# An antibody against a ribonuclease P protein

The starting design was an antibody Fv that sat across a strongly basic face of the ribonuclease P protein component from unclassified Anaerolineae. Every structure, and every gain, loss or tie that follows, is a computed estimate rather than a measurement.

Target: MERRHRLTCSRQFQEVRRRGRSWSHPLLVLLALGNSLPYSRFGFLVGKRIGKAVMRNRVKRWMREAMRSRLADVFPGWDVVLIARAPIVRADLSNIKQALDSLLRQAGLMPEMPKTPHVTK

Starting design: VH: QVQLQESGPGLVKPSETLSLTCTVSGGSIRIFEWSWIRQPPGKGLEWIGYIDDFGISDYNPSLKSRVTISVDTAKNQFSLNLNSVTAADTAVYYCARESMHIQGDTDYYEYMDVWGQGTPVTVSS VL: DIVMTQSPLSLPVTPGEPASMSCRSSQSLLASNGNTYLDWYLQKPGQSPQLLIYLASNRFSGVSDRFSGSGSGTNFTLKISRVEAEDVGVYYCMQGLELPETFGPGTKVDIK

The two are predicted to dock like this:
Amino acid sequence: MERRHRLTCSRQFQEVRRRGRSWSHPLLVLLALGNSLPYSRFGFLVGKRIGKAVMRNRVKRWMREAMRSRLADVFPGWDVVLIARAPIVRADLSNIKQALDSLLRQAGLMPEMPKTPHVTK
Amino acid sequence: QVQLQESGPGLVKPSETLSLTCTVSGGSIRIFEWSWIRQPPGKGLEWIGYIDDFGISDYNPSLKSRVTISVDTAKNQFSLNLNSVTAADTAVYYCARESMHIQGDTDYYEYMDVWGQGTPVTVSS
Amino acid sequence: DIVMTQSPLSLPVTPGEPASMSCRSSQSLLASNGNTYLDWYLQKPGQSPQLLIYLASNRFSGVSDRFSGSGSGTNFTLKISRVEAEDVGVYYCMQGLELPETFGPGTKVDIK
């Protein structure tokens, strides 16, 4: 993910936490605050309740990968913070992507997609 | 300012269930984690467990078989039930908010930044 | 569970003078991210605990700069540069590295 799309300092994270709106999912919390930029920025927070440092780093990597796959679909002009919840340690990448899609749509940060049945067999 | 207040009966008979409620005022219960902590007379602090606004909880292994923590987001409250109490469960019970501090670029950590006043509970026949 | 110990358990102090107390953990509280997951709380007489220091050395908002925390690994120190009467109470260290969160037994600070 390009540096321009990253929240990188404590002040940026704290502004989103203090002034932003929130949406909750069992795996993730999404916080969002409008910005004045022609692009959106993203931050990923993983707390001690997730587990030890190895697990926290793994979860953070999964969250970044999930967001990277959606970056082109997210509307510009938003600072977005994703916060991991404890149940995420039992989720796979597909579960995390579905949680992220749900949160982005609920927040109005991504277009609604019509549901299309997909049969692989 | 966020304030927490414990409520419940101060006297509970042995073998019965201790039930306490923490009411959150001046702020929302959402997006935070909420803990119960107890302090036996003249002794130190023991973490009991936590719950979040989705009802996801975890407990101290020493109490896990007897404890349930629940949340009611509509009432801005969370609660503690401790089953089959004995005299050893006599303590002051505190509720606390686990708040997030962000330092640097990637990890947050939680600390108990707001505590209730505490409510004494005695287990006696 | 990570066991926390504190010394001394009782610390008589004289106002205006420095004070120091120790905390020790049964395993390292240093995480691979470089943070040390140790917090200090003060419980003044008749009050609930209040946060003083987080991540071993950071003062919580509104805490006097007379308080300082130090240490890493398994050995930690809380210092008060100049004791005041309002500093009386029990000081608890707590590890936040893994669940269950565990507290030390406390150091009771009292005016001599």

Numbering runs sequentially along each chain. Heavy-chain CDR3 laid Met100, Ile102 and Tyr108 on a hydrophobic patch formed by target Phe13, Leu45 and Ile83. Nearby, acidic antibody residues paired with target Lys48, Arg49, Lys60 and Arg85. Each mutant was built on the best design so far, the baseline, and compared with it.

## 1. Heavy-chain D105V and T106S, light-chain L99D

Heavy-chain Asp105 only grazed target Thr8 and Phe13, and Thr106 lay loosely by target Phe44, Val46 and Lys60. Light-chain Leu99 brushed target Arg49.

The predicted effect was positive, and this mutant became the baseline. Val105 rested against target Cys9 and Phe13, Ser106 made a backbone hydrogen bond with target Val46, and Asp99 formed salt bridges with target Lys48 and Arg49. Grease now met grease and acid met base, a plausible explanation, though no replacement can be credited alone.

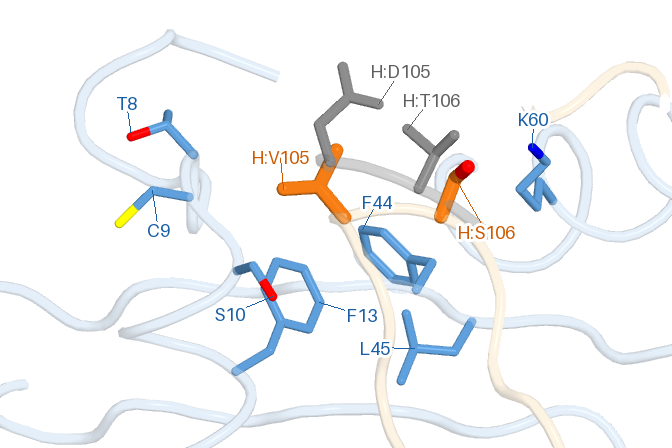
Heavy-chain D105V and T106S near target Cys9, Phe13 and Lys60, with old side chains gray, new ones orange and target residues blue. Throughout, dashed lines are the polar contacts of just the one model drawn; some don't hold up in repeat predictions, and the text doesn't count them.

## 2. Heavy-chain S106N

Ser106 bonded to the backbone of target Val46 and leaned on target Lys60.

The mutant was inferior by the score. Both position 106 and heavy-chain Tyr108 lost their backbone bonds to Val46, suggesting that the larger asparagine nudged the loop off the target.

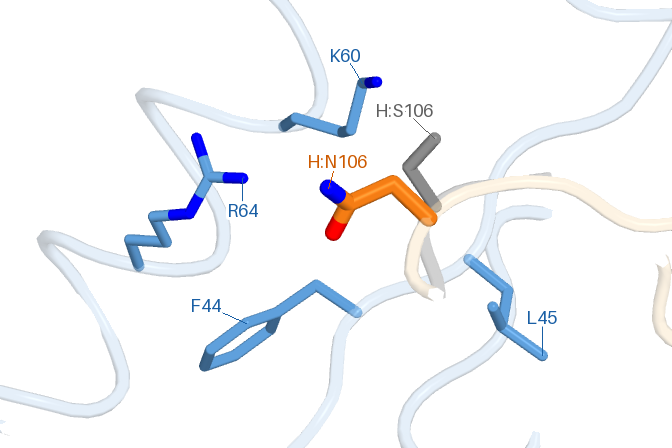
Heavy-chain S106N beside target Phe44, Leu45, Lys60 and Arg64.

## 3. Heavy-chain Y50I and F54Y, light-chain S32T

Heavy-chain Tyr50 lay against target Arg49, and Phe54 against target Ser24, His25, Pro26 and Arg85. Light-chain Ser32 skimmed target Ala53.

By the model, this mutant was far less likely to bind. Tyr54 added hydrogen bonds to the target backbone, Ile50 still met Arg49, and Thr32 stayed peripheral. However, heavy-chain Glu98 lost its salt bridge to Arg49 and Tyr108 its bond to target Val46, losses that may have outweighed the gains.

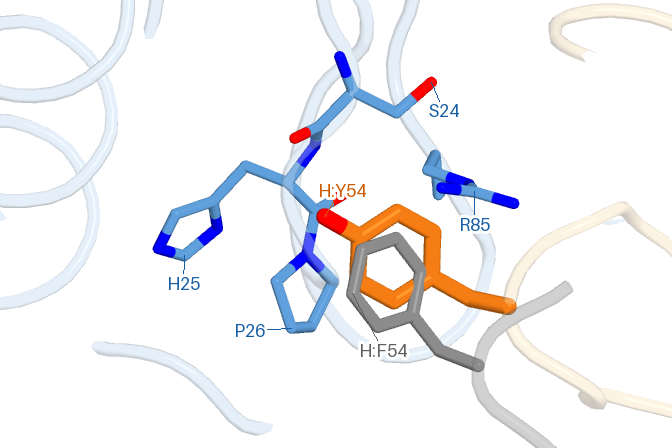
Heavy-chain F54Y with target Ser24, His25, Pro26 and Arg85.

## 4. Heavy-chain Y50R and M100A, light-chain E101Q

Heavy-chain Tyr50 contacted target Arg49, and Met100 covered target Arg17 and Ile83. Light-chain Glu101 paired with target Lys48 and Arg49.

The predicted effect was strongly negative, and the antibody could not be placed reliably. Adding a positive charge and removing a negative one beside Arg49 probably hurt, as might shrinking the methionine.

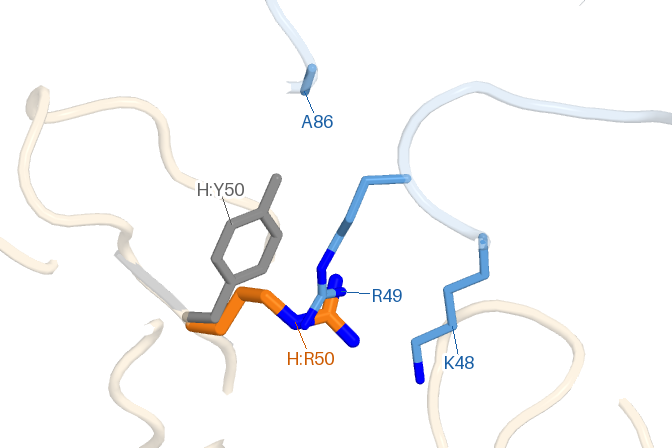
Heavy-chain Y50R, laid onto the baseline pose, near target Lys48, Arg49 and Ala86.

## 5. Heavy-chain F32Y and G104D, light-chain E98Y

Heavy-chain Phe32 just reached target Arg17, and the backbone of Gly104 bonded to target Ser10. Light-chain Glu98 paired with target Lys52.

This combination proved inferior by the score. Tyr32 settled against Arg17, but neither Asp104 nor Tyr98 kept a stable hold, and the backbone bonds to target Val46 disappeared. An extra acid apparently offers little without a partner in reach.

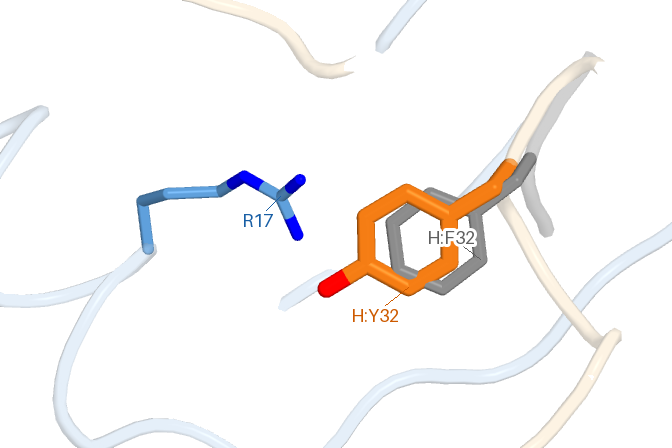
Heavy-chain F32Y next to target Arg17.

## 6. Heavy-chain Y108S and E110Y, light-chain G96S

Heavy-chain Tyr108 spanned target Leu45, Val46, Gly47 and Ile83, bonding to the backbones of Val46 and Ala84. Heavy-chain Glu110 paired with target Arg49, and the backbone of light-chain Gly96 bonded to target Lys48.

The model made binding much less likely. Ser108 reached only Leu45 and Gly47, while Tyr110 and Ser96 hardly engaged the target. Losing a large ring and a salt bridge together was the probable cost.

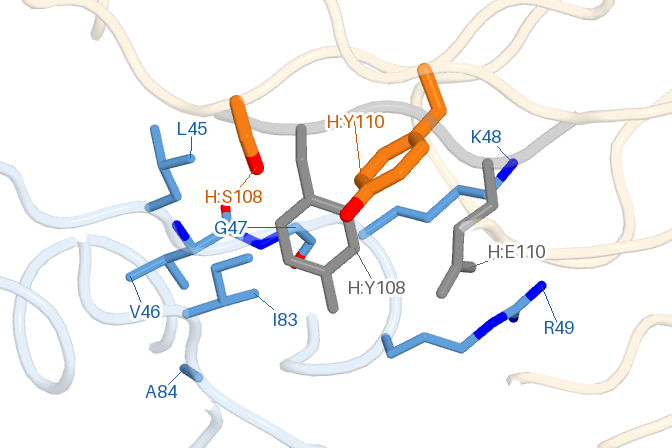
Heavy-chain Y108S and E110Y among target Leu45, Val46, Gly47, Arg49 and Ile83.

## 7. Heavy-chain S106F

Here the serine that met target Val46 and Lys60 gave way to an aromatic ring.

The predicted effect was negative. Phe106 kept both contacts and added target Arg64, yet heavy-chain Tyr108 lost its bond to Val46, as it had with asparagine. Extra bulk here seemed to disturb that neighbour.

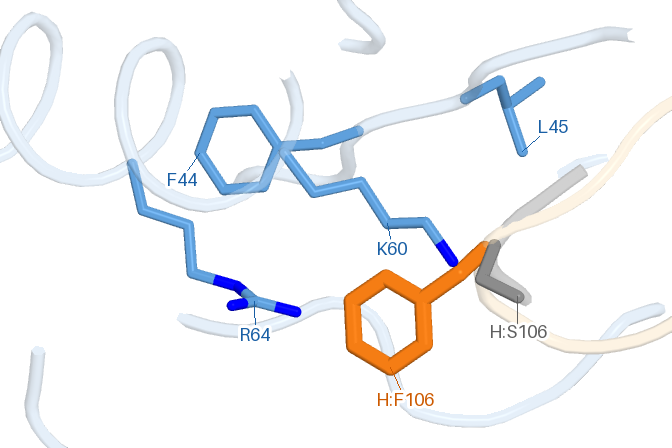
Heavy-chain S106F beside target Phe44, Leu45, Lys60 and Arg64.

## 8. Heavy-chain I102W and E110I, light-chain D99Y

Heavy-chain Ile102 nestled among target Phe13, Arg17 and Leu45, its backbone bonded to target Gln14. Heavy-chain Glu110 and light-chain Asp99 both paired with target Arg49, and Asp99 also with Lys48.

By the score the mutant was far inferior, and no dependable binding mode emerged. The basic cluster had lost acidic partners, and tryptophan may have overfilled the hydrophobic patch.

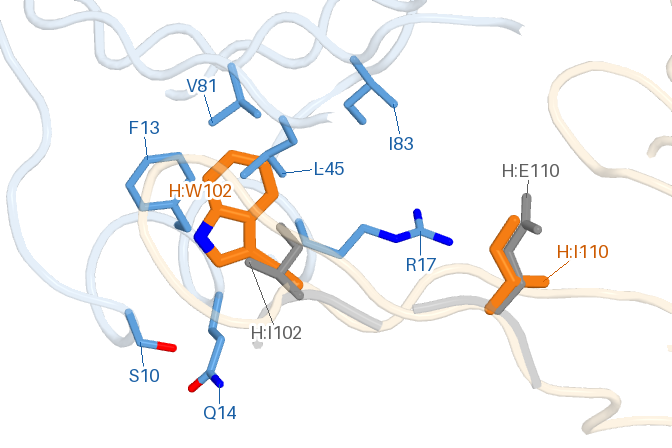
Heavy-chain I102W and E110I, laid onto the baseline pose, with target Phe13, Arg17, Leu45 and Ile83.

## 9. Heavy-chain I31T, I102M and Y108W

Ile31 touched target Ser22, Ser24 and Val29, while Ile102 and Tyr108 shared the patch around target Leu45.

Binding was far less likely, by the model, and the pose was uncertain. No charge had changed, which suggests that side-chain shape mattered too, though the responsible position is unknown.

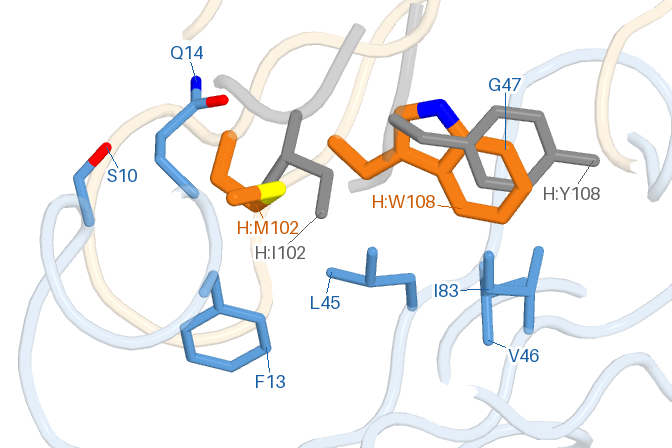
Heavy-chain Y108W and I102M near target Phe13, Leu45, Val46 and Ile83.

## 10. Heavy-chain D53Q and D107G, light-chain G96D

Heavy-chain Asp53 engaged target Ser24 and Arg85, and Asp107 paired with target Arg56. Light-chain Gly96 bonded through its backbone to target Lys48.

The predicted effect was large and negative. Asp96 gained a salt bridge to Lys48, but Gln53 and Gly107 held nothing consistently. More charge at the central cluster apparently could not replace the outlying anchors.

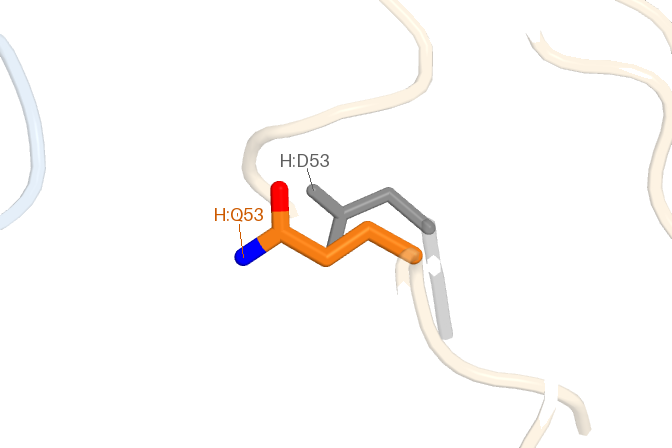
Heavy-chain D53Q, with the baseline laid onto the mutant's pose and no target residue close enough to draw.

## 11. Heavy-chain I56S

Ile56, in CDR2, rested on target Pro87.

The mutant was far superior by the score and became the baseline. Ser56 still met Pro87, and heavy-chain Met100 slipped off target Arg17. The gain belongs to this single replacement, but the contacts do not explain it.

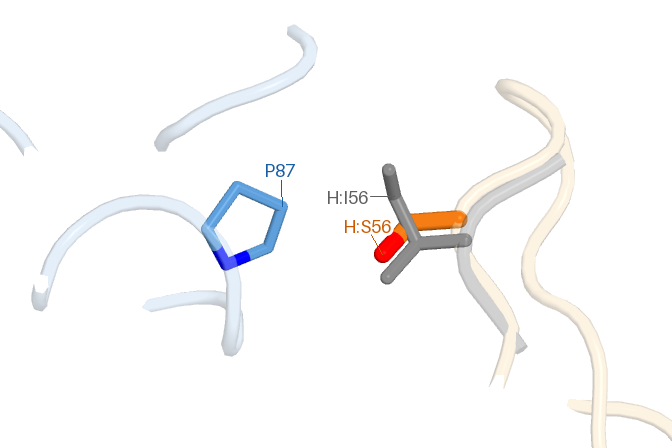
Heavy-chain I56S against target Pro87.

## 12. Heavy-chain M100F, V105L and D107W

Met100 touched target Ile83, Val105 lay on target Cys9 and Phe13, and Asp107 paired with target Arg56.

The predicted effect was roughly neutral, so the baseline stayed. Phe100 added target Arg17, Leu105 added target Thr8, and Trp107 lay against target Val46 and Arg56. Broader packing may have offset the lost salt bridge.

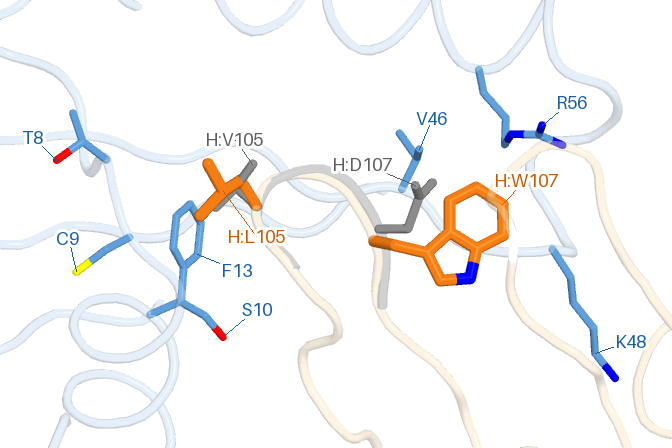
Heavy-chain V105L and D107W with target Thr8, Cys9, Phe13, Val46 and Arg56.

## 13. Heavy-chain D52E, D53V and E98Q

Asp52 and Asp53 both paired with target Arg85, and Asp53 also bonded to target Ser24. Glu98 paired with target Arg49.

This mutant came out far inferior by the score. Glu52 kept its salt bridge, but Val53 only brushed Arg85, and Gln98 offered Arg49 just a hydrogen bond. Giving up acids again looked costly.

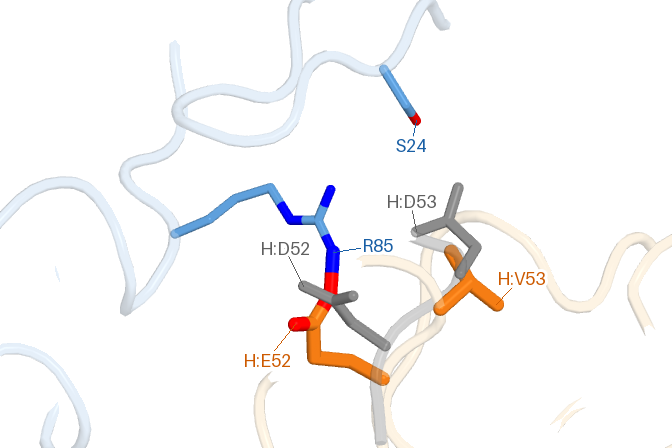
Heavy-chain D52E and D53V near target Ser24 and Arg85.

## 14. Heavy-chain E33D and M100I, light-chain E101L

Heavy-chain Glu33 paired with target Arg49, and Met100 touched target Ile83. Light-chain Glu101 bridged target Lys48 and Arg49.

By the model this mutant was more likely to bind, and it became the baseline. Asp33 kept the salt bridge, while Ile100 retained Ile83 and bonded through its backbone to target Arg17. Leu101 gave up its salt bridges, perhaps affordable because other acids still surrounded Arg49.

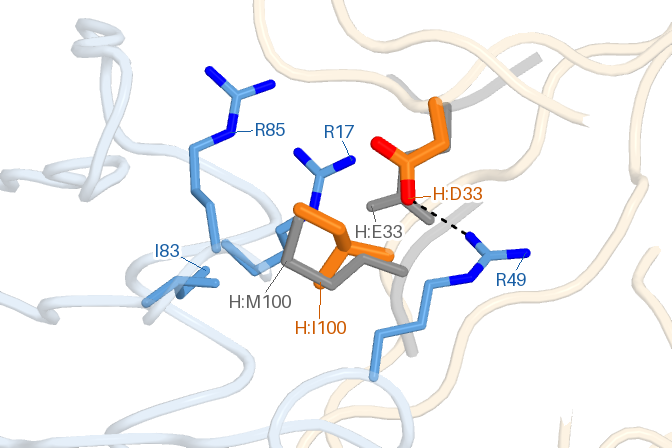
Heavy-chain M100I and E33D with target Arg17, Arg49, Ile83 and Arg85.

## What this target wants

The best design carried the replacements from mutants 1, 11 and 14. It was far superior to the start by the score, with a confidently predicted interface.

Final design: VH: QVQLQESGPGLVKPSETLSLTCTVSGGSIRIFDWSWIRQPPGKGLEWIGYIDDFGSSDYNPSLKSRVTISVDTAKNQFSLNLNSVTAADTAVYYCARESIHIQGVSDYYEYMDVWGQGTPVTVSS VL: DIVMTQSPLSLPVTPGEPASMSCRSSQSLLASNGNTYLDWYLQKPGQSPQLLIYLASNRFSGVSDRFSGSGSGTNFTLKISRVEAEDVGVYYCMQGLEDPLTFGPGTKVDIK

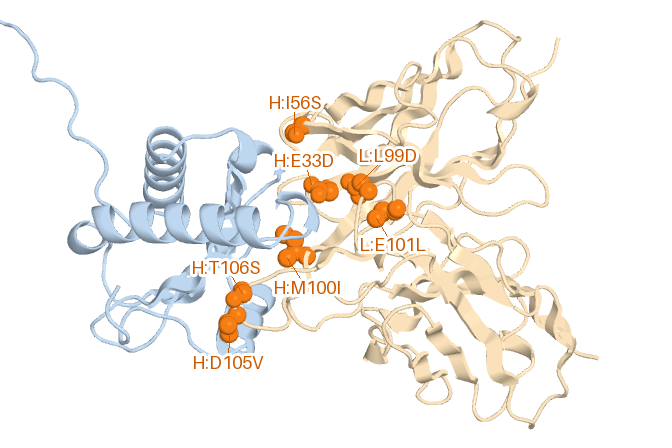
The final complex, with the target pale blue, the antibody pale orange and side chains that differ from the start as orange spheres.

The predictions favored acids facing the target's arginines: heavy-chain Asp33, Glu98 and Glu110 and light-chain Asp99 around Arg49, and heavy-chain Asp52 and Asp53 at Arg85. Over target Phe13, Leu45 and Ile83, they favored aliphatic side chains at heavy-chain 100, 102 and 105, together with Tyr108. Much of this evidence came from grouped replacements. The clearest individual preferences were for serine at heavy-chain 56, beside target Pro87, and at 106, where the loop bonded to the backbone of target Val46.

The predictions argued against enlarging heavy-chain 106, reshaping Ile102 and Tyr108 together, or placing positive charge near target Arg49. Removing several acids at once also fared poorly, although light-chain Glu101 appeared dispensable.